The binder covers a mostly helical surface of a cyanobacterial isopropylmalate/homocitrate/citramalate synthase, where hydrophobic side chains lie among polar and charged ones, with loops on either side. The target sequence, possibly one domain of the protein, is: MKDHATFIAPCSTYRGVVRPENLVFNANLQEFAQRVGFICNLETNGKLSPEEAFHELQSLWASLEGSYENLGVGQEPFGSNPQ

The starting design is an antibody Fv: VH: QVQLVQSGAEVKKPGASVKVSCKASGYTITDYLINWMRQAPGQGLEWMGWIFNVTLYTTYADKFQGRVTFTLDTSISTAYMELSRLRSDDTAVYYCARLDVFSKYIKLDKWGQGTLVTVSS VL: DVVMTQSPLSLPVTLGQPASISCRSSQSLVGRNGNNSLHWYLQKPGQSPQLLIYLASKRLWGVPDRFSGSGSGTDFTLKISRVEAEDVGVYYCMQLLRLIITFGQGTKLEIK

Predicted structure:
């Protein structure tokens, strides 16, 4: 990991349905948005090539997608219906 | 390399409280949960809950609700587990483990070395 | 609550022979992407638990290929093709779907 952008701004307060997976996903989504802004700024200032920026975004999206899928966001709670 | 180093062994009397620390090194800027587990002598692993580093939100297993408190001091990358109203059956090794929740492959692969807490009269 | 049940709880094995450990969950562990949130740990005597297999079948880097995981939904198996002396310890299955963790009771593997 490159170390020149070390601070992630504190997350805005989540106001949605409070469940563990929703709260964690919301934090991941806010971090994703901040990192997209960082990638955009670096590419705009010539510190990343367009190809490098695109690959950074692909990697970042893969992480967000993985967390969405693995956290079980939107799936039925355990024990809510017979399987 | 992320490394979790826990505080040393504790001996407590029934009715007291214990506070175990778990210091993370090899800082990352990703989101993570610090999970707490315990293992009584000769017994299996038991999940106690977790604290989320970003929001400080906590989830406690039902068995420990009301007796355990997780905190985090982000300035020194140290999580704490405090268990109150100790009983002899709280004698166990207590583990912390770090789960990176902003990851393609979610897994709990980084564990502390364990902290023995002995509760005896 | 998801209940995780391991069998056997005690597994004496002759050195060099195969071993098999079963884990059953009370609920399906299949996540949105089809992955099963079932993980296998080995706790060697006097050590912290160490991850062997994650997402039912994925071997962690550095884990010998004699370890393999299989299964889907509610029924899972850890296999050791040829047991070595260093494989002694207690094996745990664990689920963490929706960030709530449940361990199996553990299976103590011993060389007889």
């Amino acid at each position: 990991m490159k170390d020149h952008a070390t601070f992630i701004a504190p997350c805005s307060t989540y106001r949605g349905v409070v469940r563990p997976e929703n709260l964690v996903f919301n934090a991941n989504l806010q971090e994703f948005a901040q990192r997209v802004g960082f990638i955009c700024n670096l590419e705009t200032n010539g510190k990343l090539s367009p190809e490098e920026a695109f690959h950074e975004l692909q990697s970042l999206w893969a992480s967000l997608e993985g967390s969405y899928e693995n956290l079980g966001v939107g799936q039925e709670p355990f024990g809510s219906n017979p399987q | 390399q992320v490394q979790l180093v826990q505080s040393g062994a504790e001996v407590k009397k029934p009715g007291a409280s214990v506070k175990v620390s778990c210091k993370a090194s090899g800082y990352t800027i990703t989101d993570y949960l610090i999970n707490w587990m315990r293992q009584a002598p000769g017994q299996g692993l038991e999940w106690m809950g977790w604290i989320f580093n970003v929001t400080l939100y906590t989830t406690y297993a039902d068995k420990f609700q009301g007796r355990v408190t997780f905190t985090l001091d982000t300035s020194i990358s140290t999580a704490y587990m405090e268990l109150s109203r100790l009983r002899s059956d709280d004698t166990a090794v207590y583990y912390c483990a770090r789960l990176d929740v902003f990851s393609k492959y979610i897994k709990l692969d980084k564990w502390g070395q364990g902290t023995l807490v002995t509760v005896s009269s | 609550d998801v209940v995780m049940t391991q069998s056997p709880l005690s597994l004496p094995v002759t050195l060099g022979q195969p071993a098999s450990i079963s884990c059953r969950s009370s609920q399906s562990l299949v996540g949105r992407n089809g992955n099963n949130s079932l993980h296998w740990y080995l706790q060697k005597p006097g050590q912290s638990p160490q991850l062997l297999i994650y997402l039912a079948s994925k071997r962690l880097w550095g884990v010998p290929d004699r370890f393999s995981g299989s299964g889907s939904g509610t029924d899972f198996t850890l296999k050791i093709s040829r047991v070595e002396a260093e494989d002694v310890g207690v094996y745990y299955c664990m689920q963490l779907l929706r960030l709530i963790i449940t361990f199996g009771q553990g299976t103590k593997l011993e060389i007889k």

All structures here are predicted, and the binding verdicts are computed from their interfaces rather than measured. Binder residues are marked HC (heavy chain) or LC (light chain), unmarked residues belong to the target, and numbering is sequential along each chain. Each variant is compared with its parent, the best design so far.

## HC Ile106 to Phe

For HC Ile106 to Phe, in CDR-H3, the predicted binding verdict is neutral. Isoleucine rests against the target's Asn70, and the larger ring also reaches Leu71, while LC Arg98 picks up Pro77. The extra contact brings no clear benefit, so the parent stays.

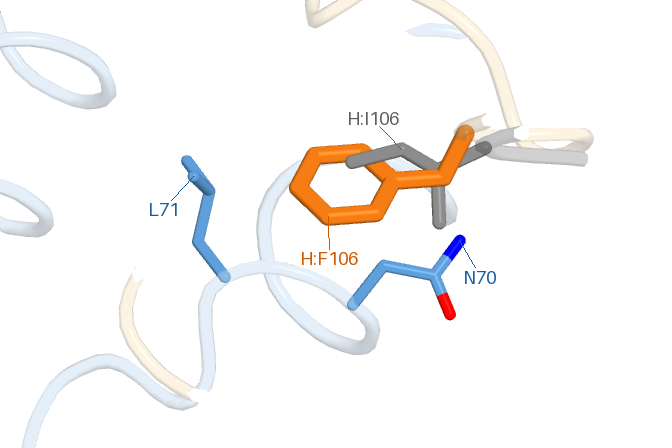
HC Ile106 to Phe, with the old side chain gray, the new one orange, and target Asn70 and Leu71 blue. Throughout, dashed lines are the polar contacts of just the one model drawn; a bond that most other predictions lack is treated as absent in the text.

## HC Ile29 to Asp

The predicted effect of HC Ile29 to Asp on binding is an improvement. This CDR-H1 residue only grazes Glu31 and Arg35 in either form, and a faint contact with Ala5 disappears. A polar residue may suit these charged surroundings better, though no new bond explains the gain. This variant becomes the parent.

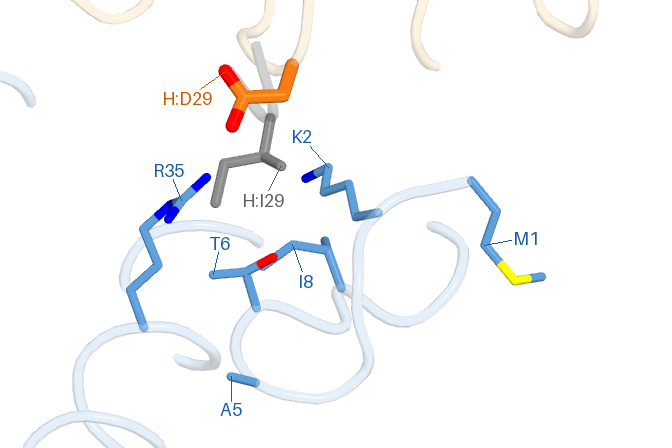
HC Ile29 to Asp, with target Ala5, Thr6, Ile8 and Arg35.

## HC Tyr27 to Arg

HC Tyr27 to Arg probably makes no difference to modelled binding. Neither side chain at this CDR-H1 position keeps steady contact with the target, so the new charge has no evident partner. Tyrosine stays.

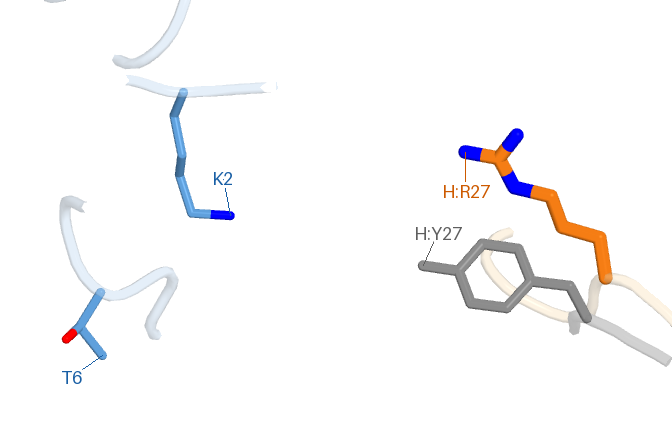
HC Tyr27 to Arg, with target Lys2 and Thr6.

## LC Leu99 to Ile

For LC Leu99 to Ile, in CDR-L3, the computed verdict is neutral. Leucine touches both Val24 and Leu71, whereas isoleucine, branched nearer the backbone, keeps only Leu71. Elsewhere, heavy-chain contacts grow at Asn28 and Pro20 and shrink at Leu23, perhaps balancing out. Leucine is retained.

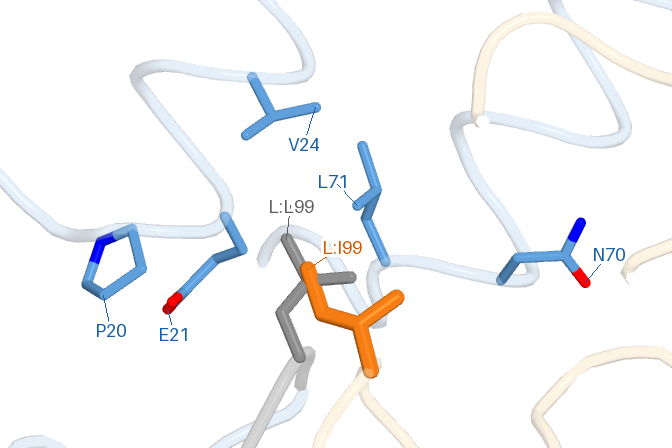
LC Leu99 to Ile, with target Pro20, Val24 and Leu71.

## LC Arg32 to Asn

Judged against the parent, the expected effect of LC Arg32 to Asn is neutral. In CDR-L1, arginine hydrogen-bonds to Tyr68, Gln75 and the Val73 backbone. The shorter asparagine bonds to Gln75 and the backbones of Tyr68, Glu69 and Val73. One polar network apparently substitutes for another, and arginine stays.

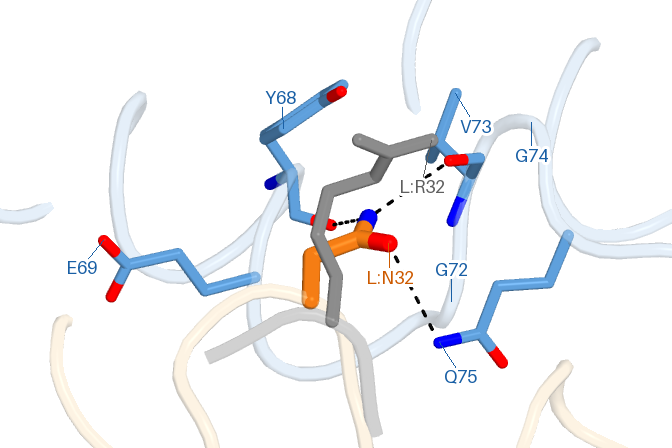
LC Arg32 to Asn, with target Tyr68, Glu69, Val73 and Gln75.

## LC Gln27 to Met

LC Gln27 to Met is predicted to leave binding about the same. Both long, flexible side chains lie against Phe78 from CDR-L1, suggesting that this contact does not need the amide. The parent is unchanged.

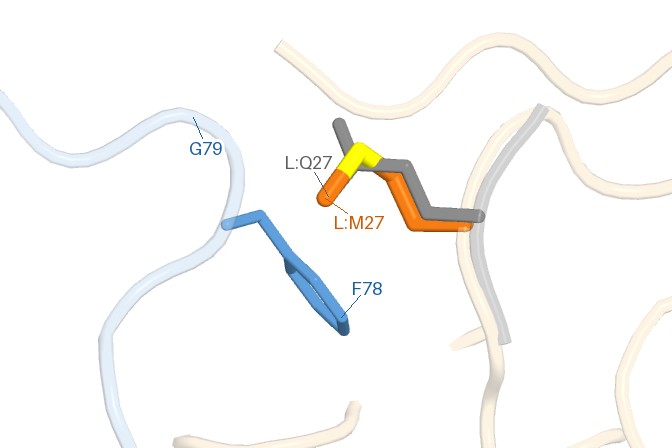
LC Gln27 to Met, with target Phe78 and Gly79.

## HC Phe102 to Ser

For HC Phe102 to Ser, the predicted binding verdict is unfavorable. The CDR-H3 ring sits in a pocket formed by Asn28, Glu31, Phe32, Leu60, Ser63 and Leu64. Small, polar serine merely brushes Asn28 and Ser63, presumably leaving the hydrophobic lining unfilled. Phenylalanine is kept.

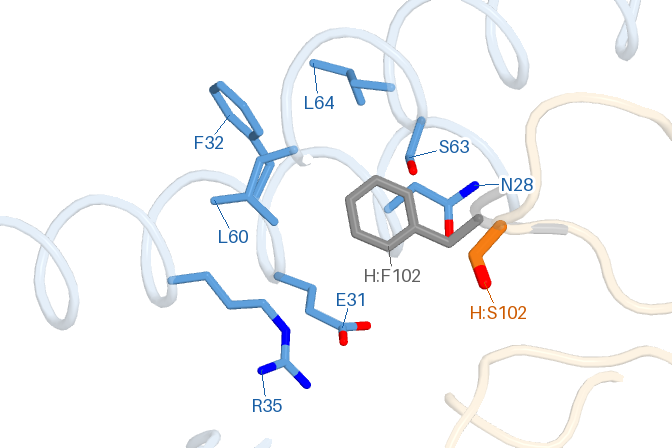
HC Phe102 to Ser, with target Asn28, Phe32, Leu60, Ser63 and Leu64.

## LC Arg98 to Lys

The computed effect of LC Arg98 to Lys, in CDR-L3, is neutral. Arginine forms a salt bridge with Glu21 and hydrogen-bonds to the Gly72 and Gln75 backbones. Lysine loses the bridge but adds bonds to the Leu71 and Glu76 backbones, which may compensate. Arginine remains.

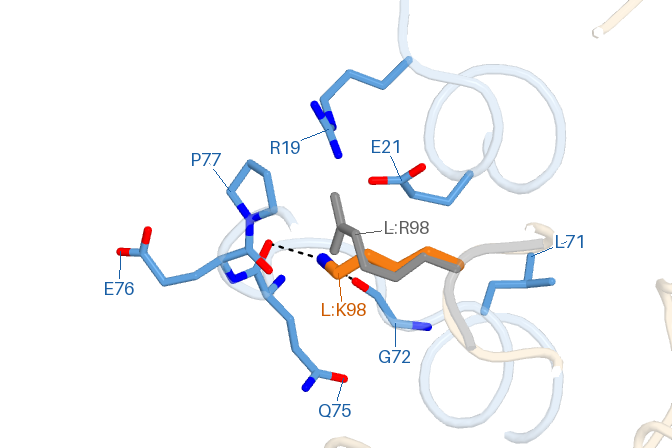
LC Arg98 to Lys, with target Glu21, Leu71, Gly72, Gln75 and Glu76.

## HC Ile106 to Phe, with HC Asp29

HC Ile106 to Phe, now made alongside HC Asp29, is predicted to improve binding. Where isoleucine meets only Asn70, the ring spans Ser67, Asn70 and Leu71. HC Asp31 gains a hydrogen bond to the Asn28 backbone, LC Arg32 trades its bond to Gln75 for a salt bridge with Glu69, and HC Phe52 and HC Thr55 release Leu23.

Broader coverage of the helix plausibly helps, although the earlier neutral result suggests that the benefit depends on context. This variant becomes the parent.

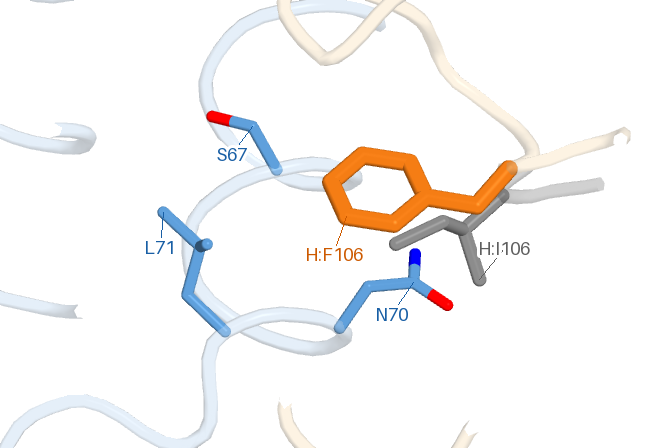
HC Ile106 to Phe, with target Ser67, Asn70 and Leu71.

## LC Arg98 to Lys, with HC Phe106

For LC Arg98 to Lys on this parent, the modelled verdict is neutral. Either positive side chain hydrogen-bonds to the Glu76 backbone. Packing against Gln75 disappears, as does the salt bridge from LC Arg32 to Glu69, at no apparent cost. The replacement is not carried forward.

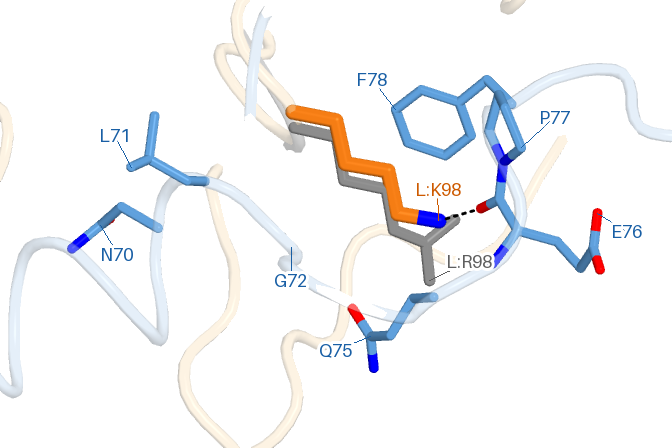
LC Arg98 to Lys, with target Gln75, Glu76 and Phe78.

## HC Lys104 to Tyr

The predicted effect of HC Lys104 to Tyr on binding is a reduction. Both residues touch Ala62 from CDR-H3, so local contacts do not explain it. The rigid ring may shift the binder, since HC Asp29 loses its backbone hydrogen bond to Arg35. Lysine stays.

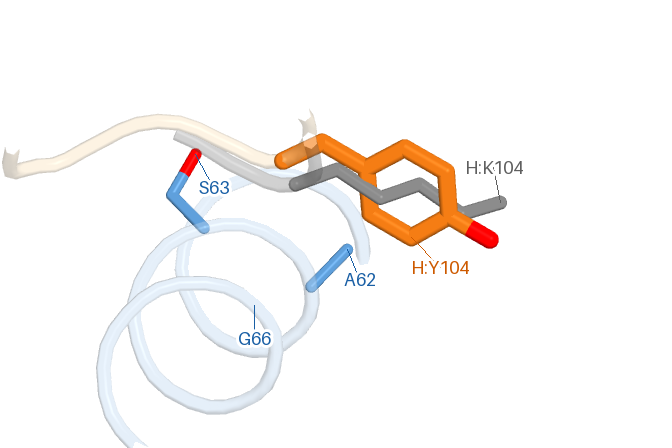
HC Lys104 to Tyr, with target Ala62, Ser63 and Gly66.

## HC Ser103 to Phe

HC Ser103 to Phe is expected to impair binding. This CDR-H3 serine skims Ser63, Gly66 and Ser67. Phenylalanine adds only a glancing contact with Asn70, and LC Arg32 loses its salt bridge to Glu69. There may be too little room for a ring to settle against the helix, and serine is kept.

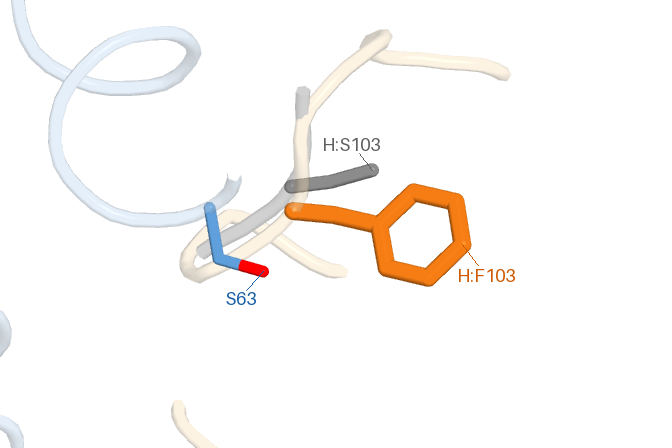
HC Ser103 to Phe, with target Ser63.

## HC Asp29 to Ser

For HC Asp29 to Ser, the computed verdict is neutral. The backbone hydrogen bond to Arg35 gives way to light contact with Thr6, Glu31 and Arg35. Because serine does about as well, the earlier gain may owe more to a small polar residue replacing isoleucine than to negative charge. Aspartate stays.

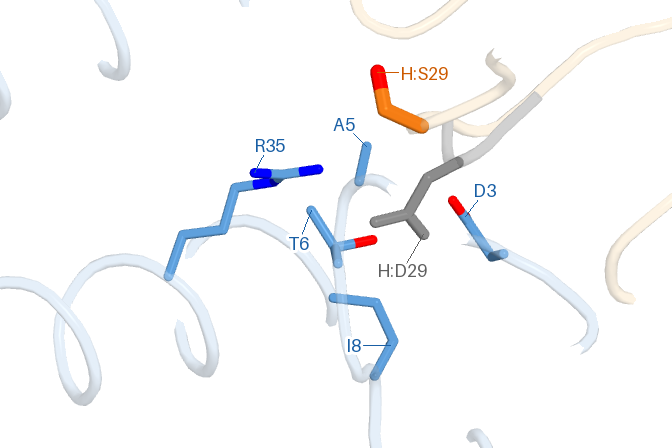
HC Asp29 to Ser, with target Thr6, Ile8 and Arg35.

## LC Ile101 to Val

The modelled effect of LC Ile101 to Val on binding is neutral. Neither residue at this CDR-L3 position steadily engages the target, and a new hydrogen bond from LC Gln27 to the Gly79 backbone brings no evident advantage. The parent stands.

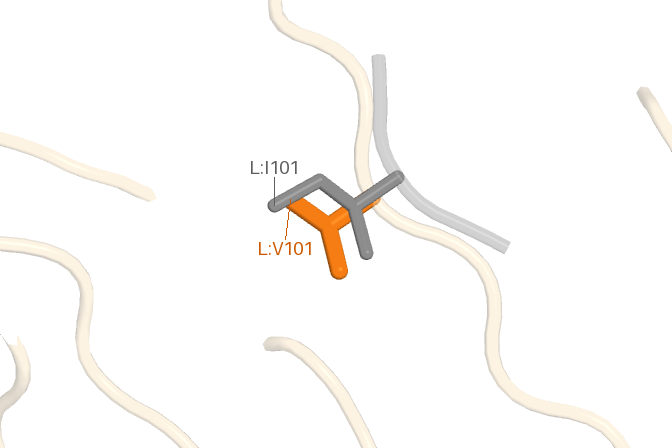
LC Ile101 to Val, with no target residue near enough to draw.

## HC Phe102 to Tyr

HC Phe102 to Tyr probably makes no difference to predicted binding. Tyrosine preserves the pocket contacts and adds a hydrogen bond to the Leu60 backbone. That bond may only repay the cost of taking a hydroxyl out of water. Phenylalanine remains.

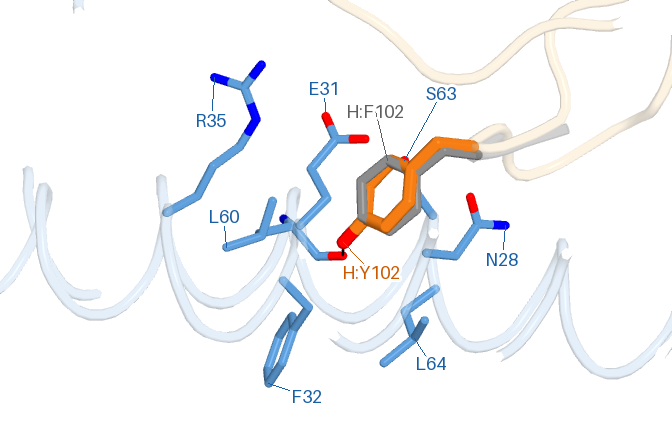
HC Phe102 to Tyr, with target Phe32, Leu60 and Leu64.

## HC Phe102 to Ile

For HC Phe102 to Ile, the predicted binding verdict is strongly unfavorable. Isoleucine reaches Asn28 and Ser63 but loses Glu31, Phe32, Leu60 and Leu64. Hydrogen bonds from CDR-H1 to Arg35 and Asn28 also vanish, and light-chain contacts rearrange. Hydrophobicity alone seems insufficient: taken with serine and tyrosine, this points to a need for an aromatic ring's reach and flat shape. The parent is kept.

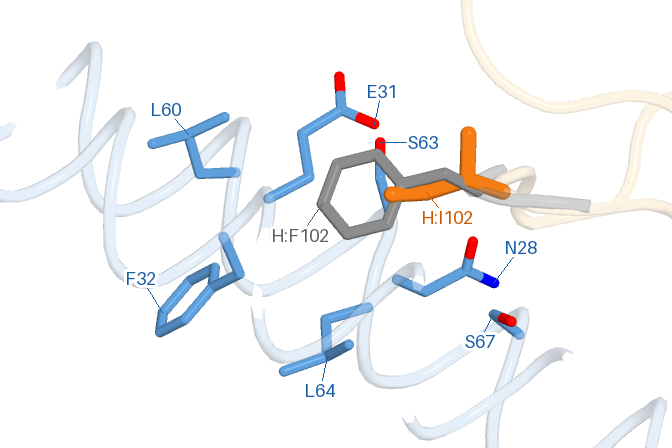
HC Phe102 to Ile, with target Asn28, Phe32, Leu60, Ser63 and Leu64.

## HC Tyr57 to Asp

Against the parent, the expected effect of HC Tyr57 to Asp is reduced binding. This CDR-H2 position still touches Leu23, but a carboxylate is probably a poorer partner for leucine than a ring is. Elsewhere, HC Asp31 loses its bond to Asn28, HC Phe106 leaves Ser67, and CDR-L1 exchanges a salt bridge for hydrogen bonds. Tyrosine stays.

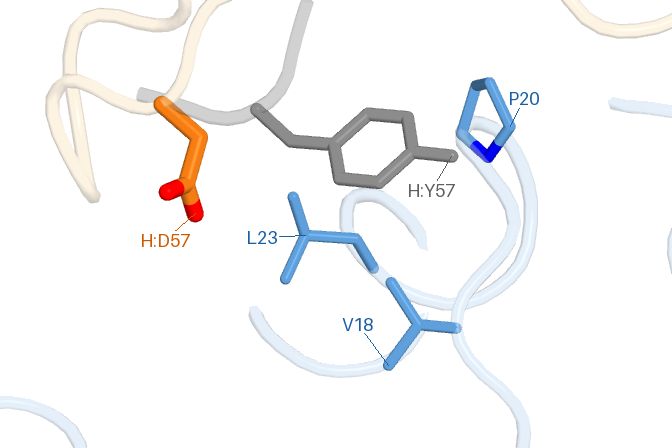
HC Tyr57 to Asp, with target Val18, Pro20 and Leu23.

## HC Asp31 to Asn

HC Asp31 to Asn is predicted to improve binding. The CDR-H1 aspartate touches Ala27 and bonds to the Asn28 backbone, but holds its negative charge close to Glu31. Asparagine is similar in size, uncharged and a hydrogen-bond donor, and it bonds to Glu31, Asn28 and the Ala27 backbone. Turning repulsion into pairing likely explains the gain, and the replacement is carried forward.

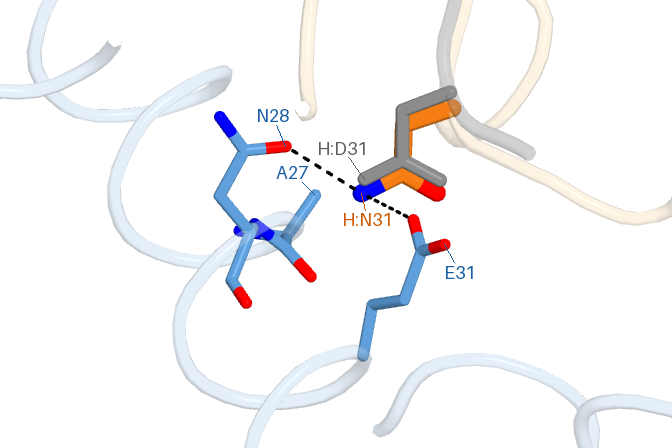
HC Asp31 to Asn, with target Ala27, Asn28 and Glu31.

## What the target wants

The best design combines HC Ile29 to Asp, HC Asp31 to Asn and HC Ile106 to Phe. Its interface is confidently modelled, and its predicted binding is far better than the starting design's.

Its sequence is: VH: QVQLVQSGAEVKKPGASVKVSCKASGYTDTNYLINWMRQAPGQGLEWMGWIFNVTLYTTYADKFQGRVTFTLDTSISTAYMELSRLRSDDTAVYYCARLDVFSKYFKLDKWGQGTLVTVSS VL: DVVMTQSPLSLPVTLGQPASISCRSSQSLVGRNGNNSLHWYLQKPGQSPQLLIYLASKRLWGVPDRFSGSGSGTDFTLKISRVEAEDVGVYYCMQLLRLIITFGQGTKLEIK

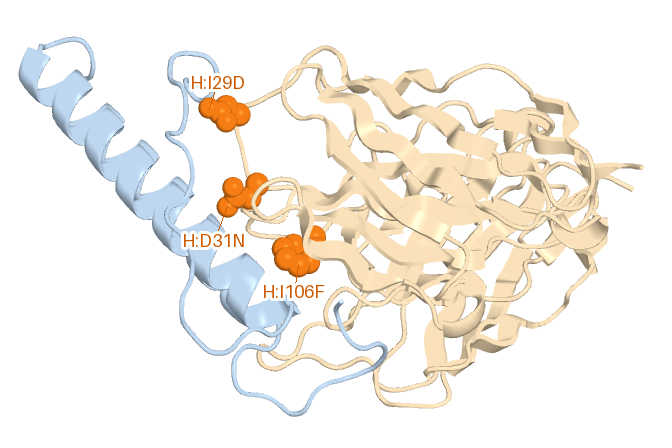
The final complex, with the target pale blue, the binder pale orange, and side chains that differ from the start as orange spheres.

The predictions favor an aromatic anchor, Phe or Tyr, at HC 102, reaching the target's Phe32, Leu60 and Leu64. Around it they favor a neutral amide at HC 31 facing Glu31, a small polar residue at HC 29 and, with HC Asp29 present, phenylalanine at HC 106 across Ser67, Asn70 and Leu71. Tyrosine at HC 57 helps CDR-H2 cover the hydrophobic patch around Leu23. The light chain supplies hydrogen bonds from LC 32 and LC 98 and packing from LC 27 and LC 99, and tolerates the replacements tried.

For predicted binding, the things to avoid are small or branched aliphatic residues at HC 102, negative charge at HC 31 or HC 57, isoleucine at HC 29, and bulky rings in place of HC Ser103 or HC Lys104.